Q: What is the starting design, and how does it sit on its target?

The target, a bacterial dockerin type I repeat-containing protein: MLNEKLTGANIQYQERIIGDVNADGALTISDVVLLQKWLLAVPDTQLADWKAADFNEDQTLNGFDLCQMRYALLKQEENAKQ

The starting antibody Fv, numbered sequentially along each chain: VH: EVQLQQSGAELVKPGASVKLSCTASGFTYTIYNMHWVKQRPEQGLEWIGRITMGFGSAKYDPKFQGKATITADTSSNTAYLQLSSLTSEDTAVYYCARSNEIDYWGQGTTLTVSS VL: DIVLTQSQKFMSTSVGDRVSVTCKASQNGLYYLAWYQQKPGQSPKALIYSVSNRASGVPDRFTGSGSGTDFTLTISNVQSEDLAEYFCQQTYNGIGTFGGGTKLEIK

A model of the two together, with the target as the first chain:
Amino acid sequence: MLNEKLTGANIQYQERIIGDVNADGALTISDVVLLQKWLLAVPDTQLADWKAADFNEDQTLNGFDLCQMRYALLKQEENAKQ
Amino acid sequence: EVQLQQSGAELVKPGASVKLSCTASGFTYTIYNMHWVKQRPEQGLEWIGRITMGFGSAKYDPKFQGKATITADTSSNTAYLQLSSLTSEDTAVYYCARSNEIDYWGQGTTLTVSS
Amino acid sequence: DIVLTQSQKFMSTSVGDRVSVTCKASQNGLYYLAWYQQKPGQSPKALIYSVSNRASGVPDRFTGSGSGTDFTLTISNVQSEDLAEYFCQQTYNGIGTFGGGTKLEIK
């Protein structure tokens, strides 16, 4: 997969939350939507922190990362109930 | 604030196994990376592996395959490092550290392997 | 395996000086490069992540830079409390690696 549009991490937050590509401090459905738009090359779509979606740390974003992000959101909700 | 509290110092005999622990607190999210790092004075810092808390899967430096096993209990925010078949080369301080690009470190656990 | 080489094992400097600690990687394209400070008797502390971003609470006299295989931690206006060992670190394909470390002495 080509990640030619990748940019550097946003320095506004203290730590990277796994999946938090809009860098607002939380993993939510809006991050999943944003990554999906980016993978589909929707115009004017930018990831504030693409590294948050690089689940296997190969510095490439693809459908694997989208699947992993959806799984992470589900596990976050599951873990919060404990 | 984020805190990583590690288990106490261990003195063990060669050939034994040991299990070290690291408990994270001070935050509400549950998906994060926990790393284990070995430090011997002459050799600096060595990355052992990491586990993604909440997912439960771990990755290791090839040098520690078979030596180290990293597990976690997500409900207690605790990661574990098990070291097997201990030798004097395993004598070191072991650190846990949290996040995707390591940003919080535990206080370290001293392991001494001695006859 | 990716190797990080810090060719300078020891460096001496004086308060107020500018010093550069180098880290050379065995391959290009390492975006997850970080720098850590370890003062005597303490745990490591993050200084720089993602090549050039300062960690929270790190003074702006610490600057990370680099591209390709060559990375640098620059300490401007060195202070006596900067006496420490400095490590570069990277992650690629989920596997981390540390450089060998550079001990900075303050005259």
């Amino acid at each position: 997969m080509l990640n030619e549009k990748l940019t550097g991490a946003n320095i506004q937050y203290q730590e990277r939350i796994i999946g938090d590509v809009n860098a607002d401090g939380a993993l939510t459905i809006s991050d999943v939507v944003l990554l999906q738009k980016w993978l589909l090359a929707v115009p004017d779509t930018q990831l504030a922190d693409w590294k948050a979606a690089d689940f296997n740390e190969d510095q490439t974003l693809n459908g694997f990362d989208l699947c992993q992000m959806r799984y992470a959101l589900l596990k976050q909700e599951e873990n919060a109930k404990q | 604030e984020v805190q990583l509290q590690q288990s106490g110092a261990e003195l063990v005999k060669p050939g034994a196994s040991v299990k070290l622990s690291c408990t994270a607190s001070g935050f509400t999210y549950t998906i994060y990376n926990m790393h284990w790092v070995k430090q011997r004075p002459e050799q600096g810092l060595e990355w052992i592996g990491r586990i993604t808390m909440g997912f439960g899967s771990a990755k290791y430096d090839p040098k520690f395959q078979g030596k180290a096993t990293i597990t976690a209990d997500t409900s207690s925010n605790t990661a574990y490092l098990q070291l097997s078949s201990l030798t004097s080369e395993d004598t070191a301080v072991y650190y846990c550290a949290r996040s995707n690009e390591i940003d919080y470190w535990g206080q370290g656990t001293t392991l001494t392997v001695s006859s | 395996d990716i190797v990080l080489t810090q060719s300078q094992k020891f460096m001496s400097t004086s308060v107020g000086d500018r010093v550069s600690v180098t880290c050379k990687a065995s391959q290009n394209g390492l975006y997850y490069l970080a720098w850590y400070q370890q003062k005597p008797g303490q745990s490591p502390k993050a200084l720089i992540y993602s090549v050039s971003n300062r960690a929270s609470g790190v003074p702006d006299r610490f600057t990370g830079s680099g591209s390709g295989t060559d990375f640098t931690l620059t300490i401007s206006n060195v202070q006596s409390e900067d006496l420490a060992e400095y490590f570069c670190q990277q992650t690629y394909n989920g596997i981390g690696t540390f450089g060998g470390g550079t001990k900075l002495e303050i005259k």

A: Heavy Arg50, Arg98 and Glu101 form salt bridges with target Glu57, Glu15 and Arg16, respectively. Heavy Phe55 rests against the target helix bearing Tyr71, Ala72 and Lys75, while light Tyr31, Tyr32 and Tyr92 gather around target Gln59. All structures and outcomes here are computed rather than measured, so real binding may differ.

Q: What does heavy Gly54Val do in the first trial?

A: It ranks lower than the starting design, which remains the baseline. This CDR-H2 glycine only grazes target Lys75 and Asn79, and valine leaves no reliable pose. The loop may need glycine's small size or flexibility.

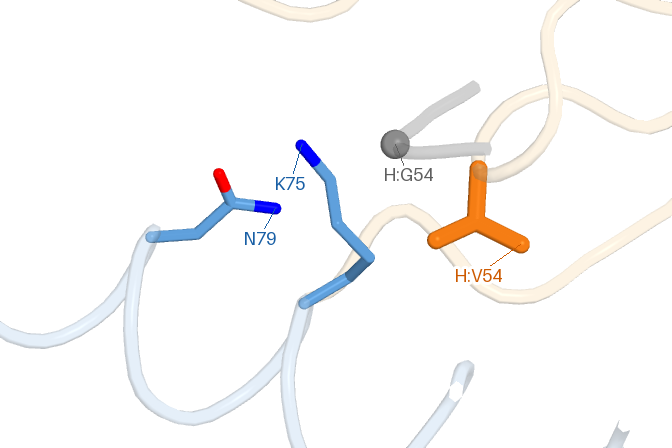
Heavy Gly54Val near target Lys75 and Asn79, with the old side chain gray, the new one orange and target residues blue. Here and below, any dashes link polar atoms that lie close in one sampled model; the text goes by what most predictions agree on, which may be fewer bonds.

Q: And heavy Arg98Lys/Asn100Gln, in CDR-H3?

A: The pair is expected to help and becomes the baseline. Lysine keeps the salt bridge to target Glu15. Where asparagine hardly made contact, the longer glutamine lies against target Arg16 and hydrogen-bonds to the Lys51 backbone. Heavy Ser99 and Tyr104 also gain contacts with target Glu15, though neither replacement can be credited alone.

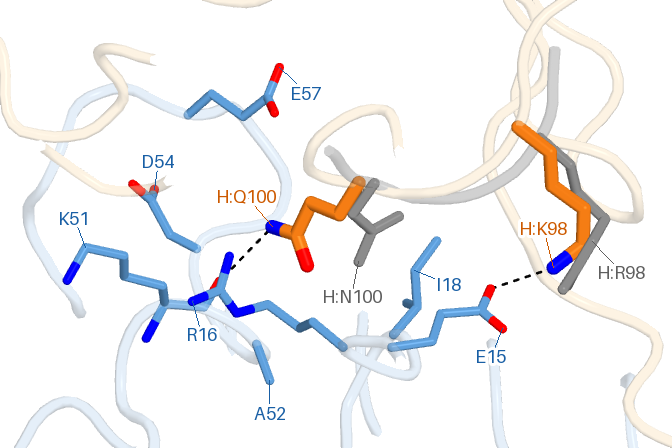
Heavy Arg98Lys/Asn100Gln with target Glu15, Arg16 and Lys51.

Q: What about heavy Ile31Asn, in CDR-H1?

A: The predicted effect is negative. Isoleucine touches target Ile18 and Ala72. Asparagine stays against Ile18 and adds hydrogen bonds to its backbone and to target Gln76, but loses Ala72, while heavy Ser99 loses its bond to target Glu15. New polar bonds apparently do not repay the lost nonpolar fit.

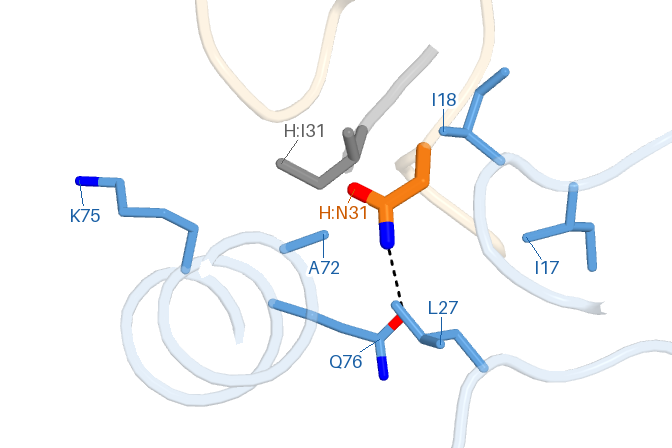
Heavy Ile31Asn with target Ile18, Ala72 and Gln76.

Q: How does heavy Arg50Asn fare?

A: It is predicted to bind more weakly. Short, neutral asparagine makes no lasting contact, and the likely cost is the lost salt bridge from CDR-H2 to target Glu57.

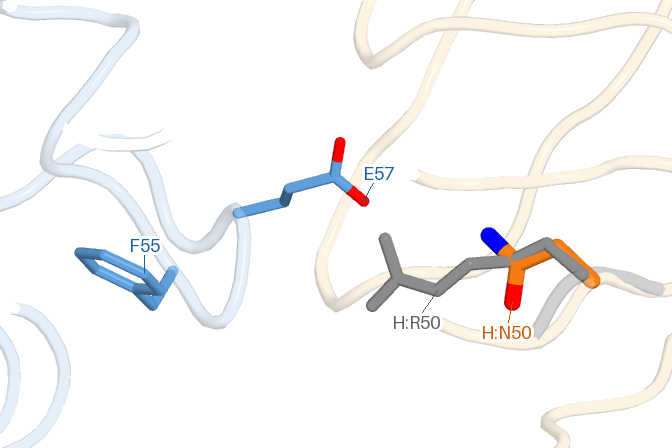
Heavy Arg50Asn beside target Phe55 and Glu57.

Q: What happens with heavy Ser99Ile?

A: It ranks far lower. Serine hydrogen-bonds to target Glu15, whereas isoleucine gives no dependable pose. A bulky, branched side chain may crowd this part of CDR-H3.

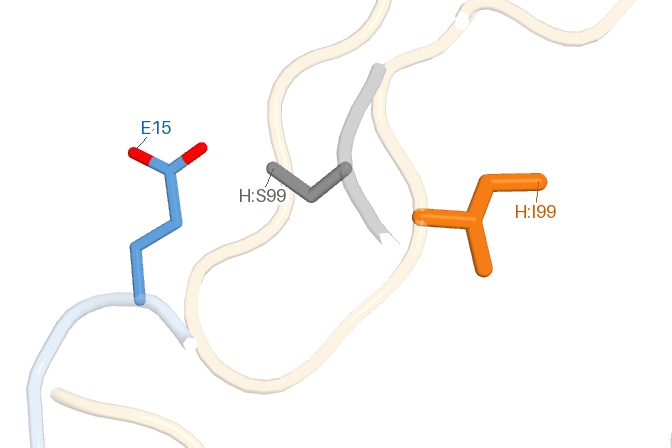
Heavy Ser99Ile, laid onto the earlier design's pose, beside target Glu15.

Q: And heavy Gln100Asn with light Gly29Asp?

A: The ranking is essentially unchanged, so the baseline stays. Asparagine gives up glutamine's hold on target Arg16 and Lys51, while the CDR-L1 aspartate makes a backbone hydrogen bond to target Gln59, which glycine only brushed. The effects could cancel, or both could be small.

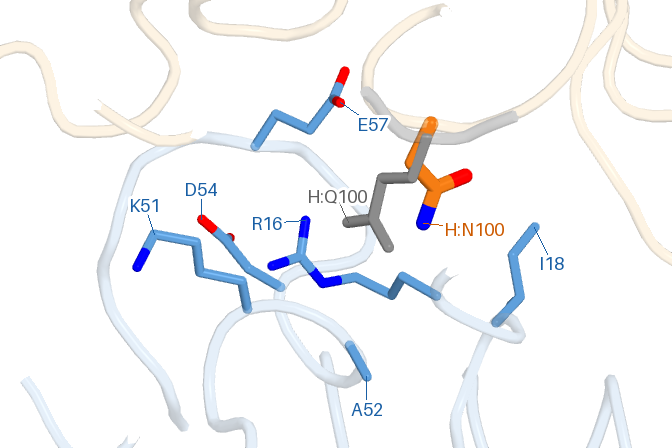
Heavy Gln100Asn with target Arg16 and Lys51.

Q: What of heavy Tyr104Gln together with light Tyr32Arg/Tyr92Phe?

A: This is expected to hurt badly, and no reliable pose emerges. In the baseline, heavy Tyr104 touches target Glu15 and light Tyr92 touches target Gln59. Light Tyr32 lies against target Lys51, Asp54, Glu57 and Gln59, hydrogen-bonding to Asp54. Losing that well-connected ring is a plausible cause, but the trial cannot separate the replacements.

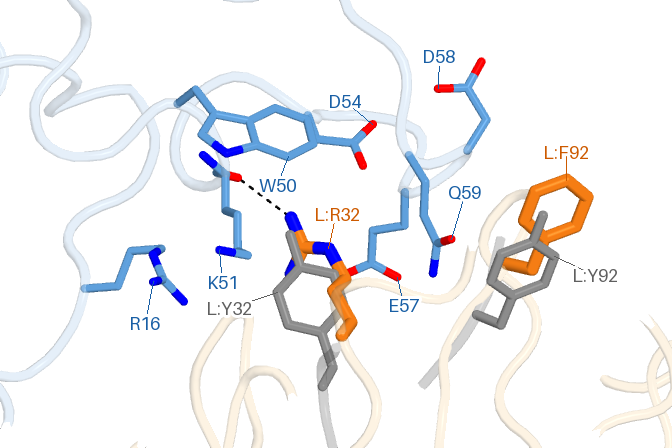
Light Tyr32Arg/Tyr92Phe with target Lys51, Asp54, Glu57 and Gln59.

Q: Does light Ser56Tyr, in CDR-L2, matter?

A: The predicted effect is neutral, and it is not kept. Both side chains rest on target Gln14, so the larger ring finds no new partner.

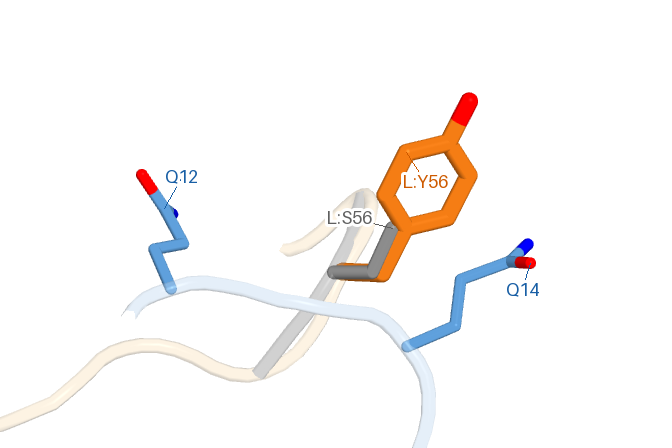
Light Ser56Tyr near target Gln12 and Gln14.

Q: How about heavy Phe55Arg?

A: Binding is predicted to be much weaker, with no trustworthy pose. The CDR-H2 ring sits against the target's Phe55, Tyr71 and Ala72, a nonpolar patch that probably accommodates a charge poorly.

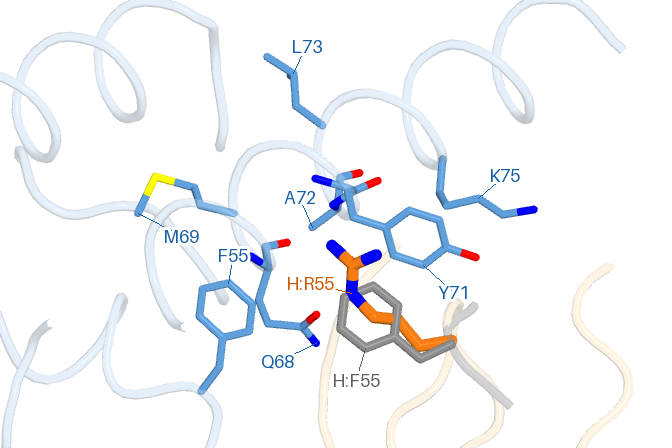
Heavy Phe55Arg, laid onto the earlier design's pose, with target Phe55, Tyr71 and Ala72.

Q: What does light Tyr31Leu do in CDR-L1?

A: It ranks higher and is carried forward. Leucine keeps the contact and backbone hydrogen bond with target Gln59, but leans on target Trp50 instead of Asn3. Light Gly29 also regains a backbone bond to target Gln59. A compact nonpolar side chain seems to suit the tryptophan surface.

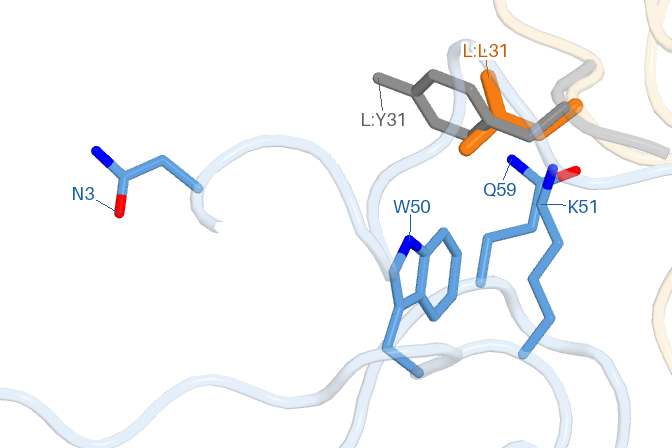
Light Tyr31Leu with target Asn3, Trp50 and Gln59.

Q: And heavy Ser99Gly?

A: The predicted effect is positive, making this the baseline. Serine's bond to target Glu15 disappears, but heavy Tyr29 settles against that glutamate, and the backbones of heavy Gln100 and light Leu31 bond to target Arg16 and Lys51, respectively. Given the isoleucine result, room or flexibility appears to matter more here than a hydroxyl.

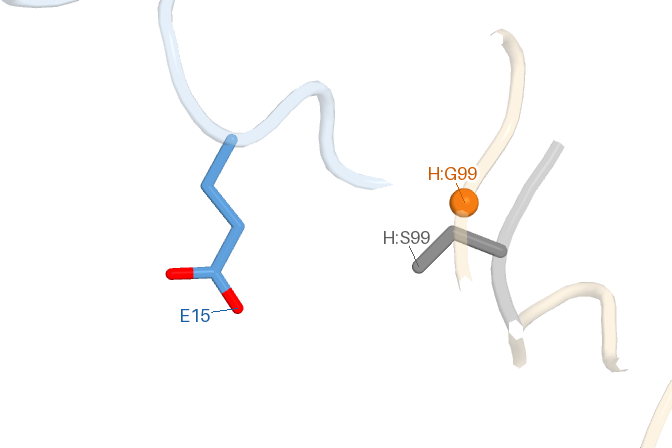
Heavy Ser99Gly beside target Glu15.

Q: What comes of light Leu31Trp?

A: It is expected to hurt. Tryptophan still meets target Trp50 and Gln59, but the hydrogen bonds to target Lys51 from its own backbone and from light Ser50 vanish. Like tyrosine, it may be too bulky for the closest fit.

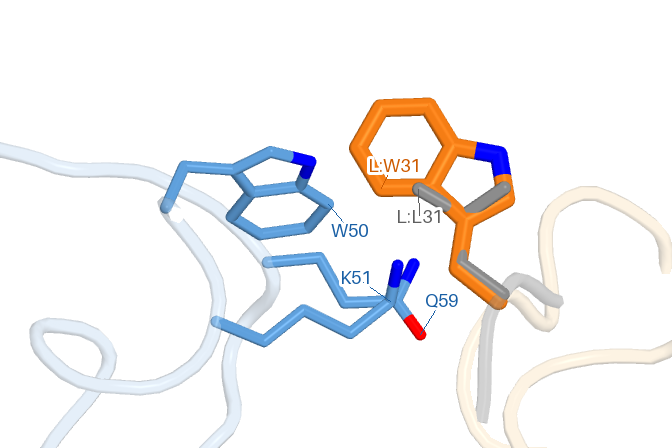
Light Leu31Trp with target Trp50, Lys51 and Gln59.

Q: What about light Ser50Gly, in CDR-L2?

A: This ranks below the baseline. Without the hydroxyl, the hydrogen bond to target Lys51 goes, and other contacts with target Tyr13, Glu15 and Arg16 also drop away. The serine may help hold the wider interface in place.

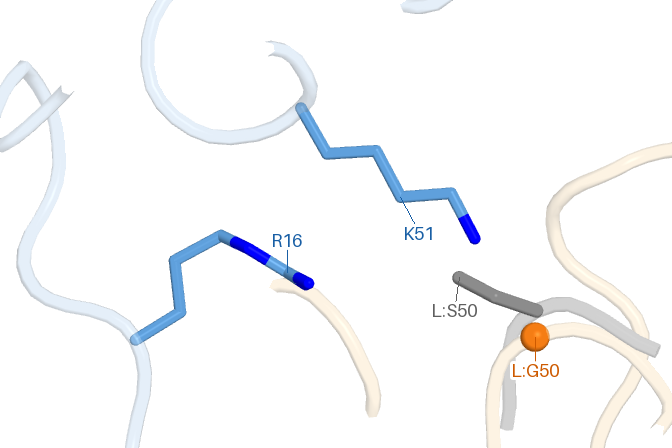
Light Ser50Gly near target Arg16 and Lys51.

Q: How does heavy Phe55Leu with light Tyr49Leu/Tyr92Trp fare?

A: The combination is predicted to bind more tightly and becomes the baseline. Heavy Leu55 keeps a nonpolar side chain on target Tyr71 and Ala72, exchanging target Phe55 for Lys75. Light Leu49, in the framework, stays against target Tyr13 but loses the bond to its backbone, while light Asn53 and Arg54 gain contacts with that tyrosine. Light Trp92, in CDR-L3, covers target Asp58 and Gln59 as tyrosine did. Which replacement drives the gain is unresolved.

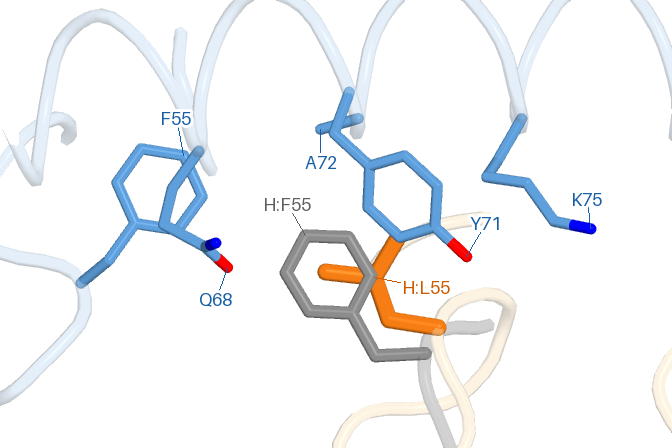
Heavy Phe55Leu with target Phe55, Tyr71, Ala72 and Lys75.

Q: And heavy Thr52Ser, in CDR-H2?

A: It ranks about level and is not adopted. Threonine only skims target Ile18 and serine makes no steady contact, so little seems to be at stake.

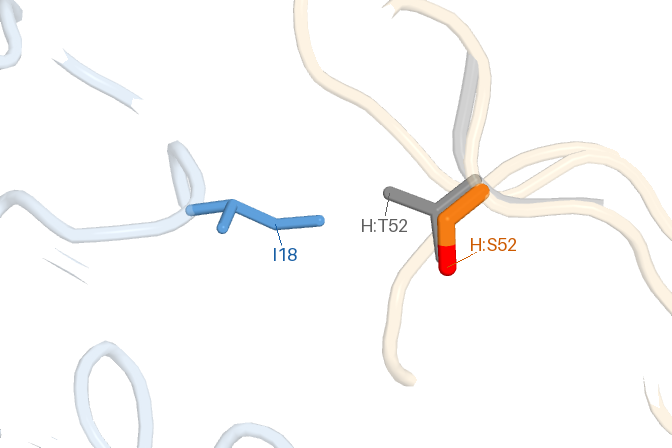
Heavy Thr52Ser near target Ile18.

Q: What does heavy Tyr32Ser do in CDR-H1?

A: Weaker binding is predicted. Both residues scarcely reach target Ile18, so the contacts do not explain the drop.

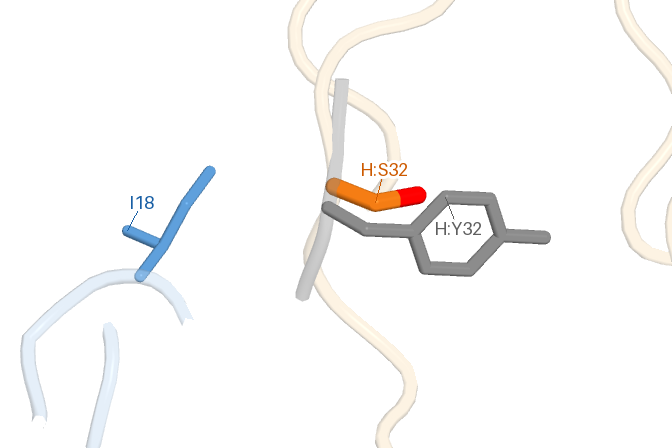
Heavy Tyr32Ser near target Ile18.

Q: Which design is best overall?

A: The one carrying heavy Phe55Leu/Arg98Lys/Ser99Gly/Asn100Gln and light Tyr31Leu/Tyr49Leu/Tyr92Trp. It ranks far higher than the start, and its interface is confidently predicted.

Its sequences: VH: EVQLQQSGAELVKPGASVKLSCTASGFTYTIYNMHWVKQRPEQGLEWIGRITMGLGSAKYDPKFQGKATITADTSSNTAYLQLSSLTSEDTAVYYCAKGQEIDYWGQGTTLTVSS VL: DIVLTQSQKFMSTSVGDRVSVTCKASQNGLLYLAWYQQKPGQSPKALILSVSNRASGVPDRFTGSGSGTDFTLTISNVQSEDLAEYFCQQTWNGIGTFGGGTKLEIK

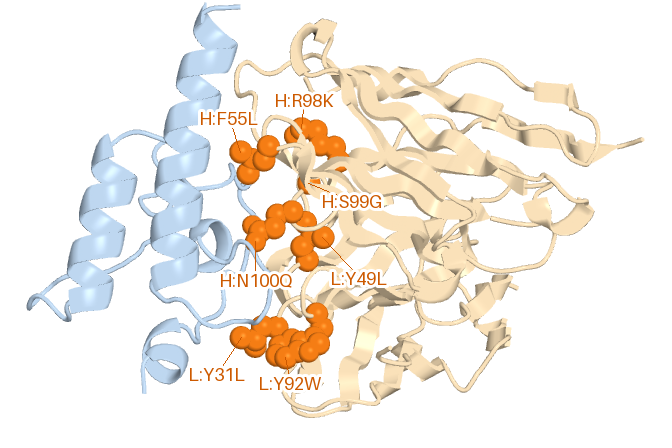
The whole final complex, with the target pale blue, the binder pale orange and side chains that differ from the start as orange spheres.

Q: What does this target want from a binder?

A: The predictions favor complementary charges: positive side chains at heavy 50 and 98 for target Glu57 and Glu15, with heavy Glu101, never varied, facing target Arg16. They favor nonpolar side chains at heavy 31 against target Ile18 and at heavy 55 against target Tyr71 and Ala72, and leucine at light 31 against target Trp50. Light Ser50 supplies a hydrogen bond to target Lys51. The best design also keeps aromatic rings at light 32 and 92 around target Gln59, though neither position is tested alone.

Glycine is preferred at heavy 54 and 99, and tyrosine at heavy 32. The predictions argue against branched side chains at those glycines, a charge at heavy 55, asparagine at heavy 31 or 50, large rings at light 31, and removing the hydroxyl at light 50.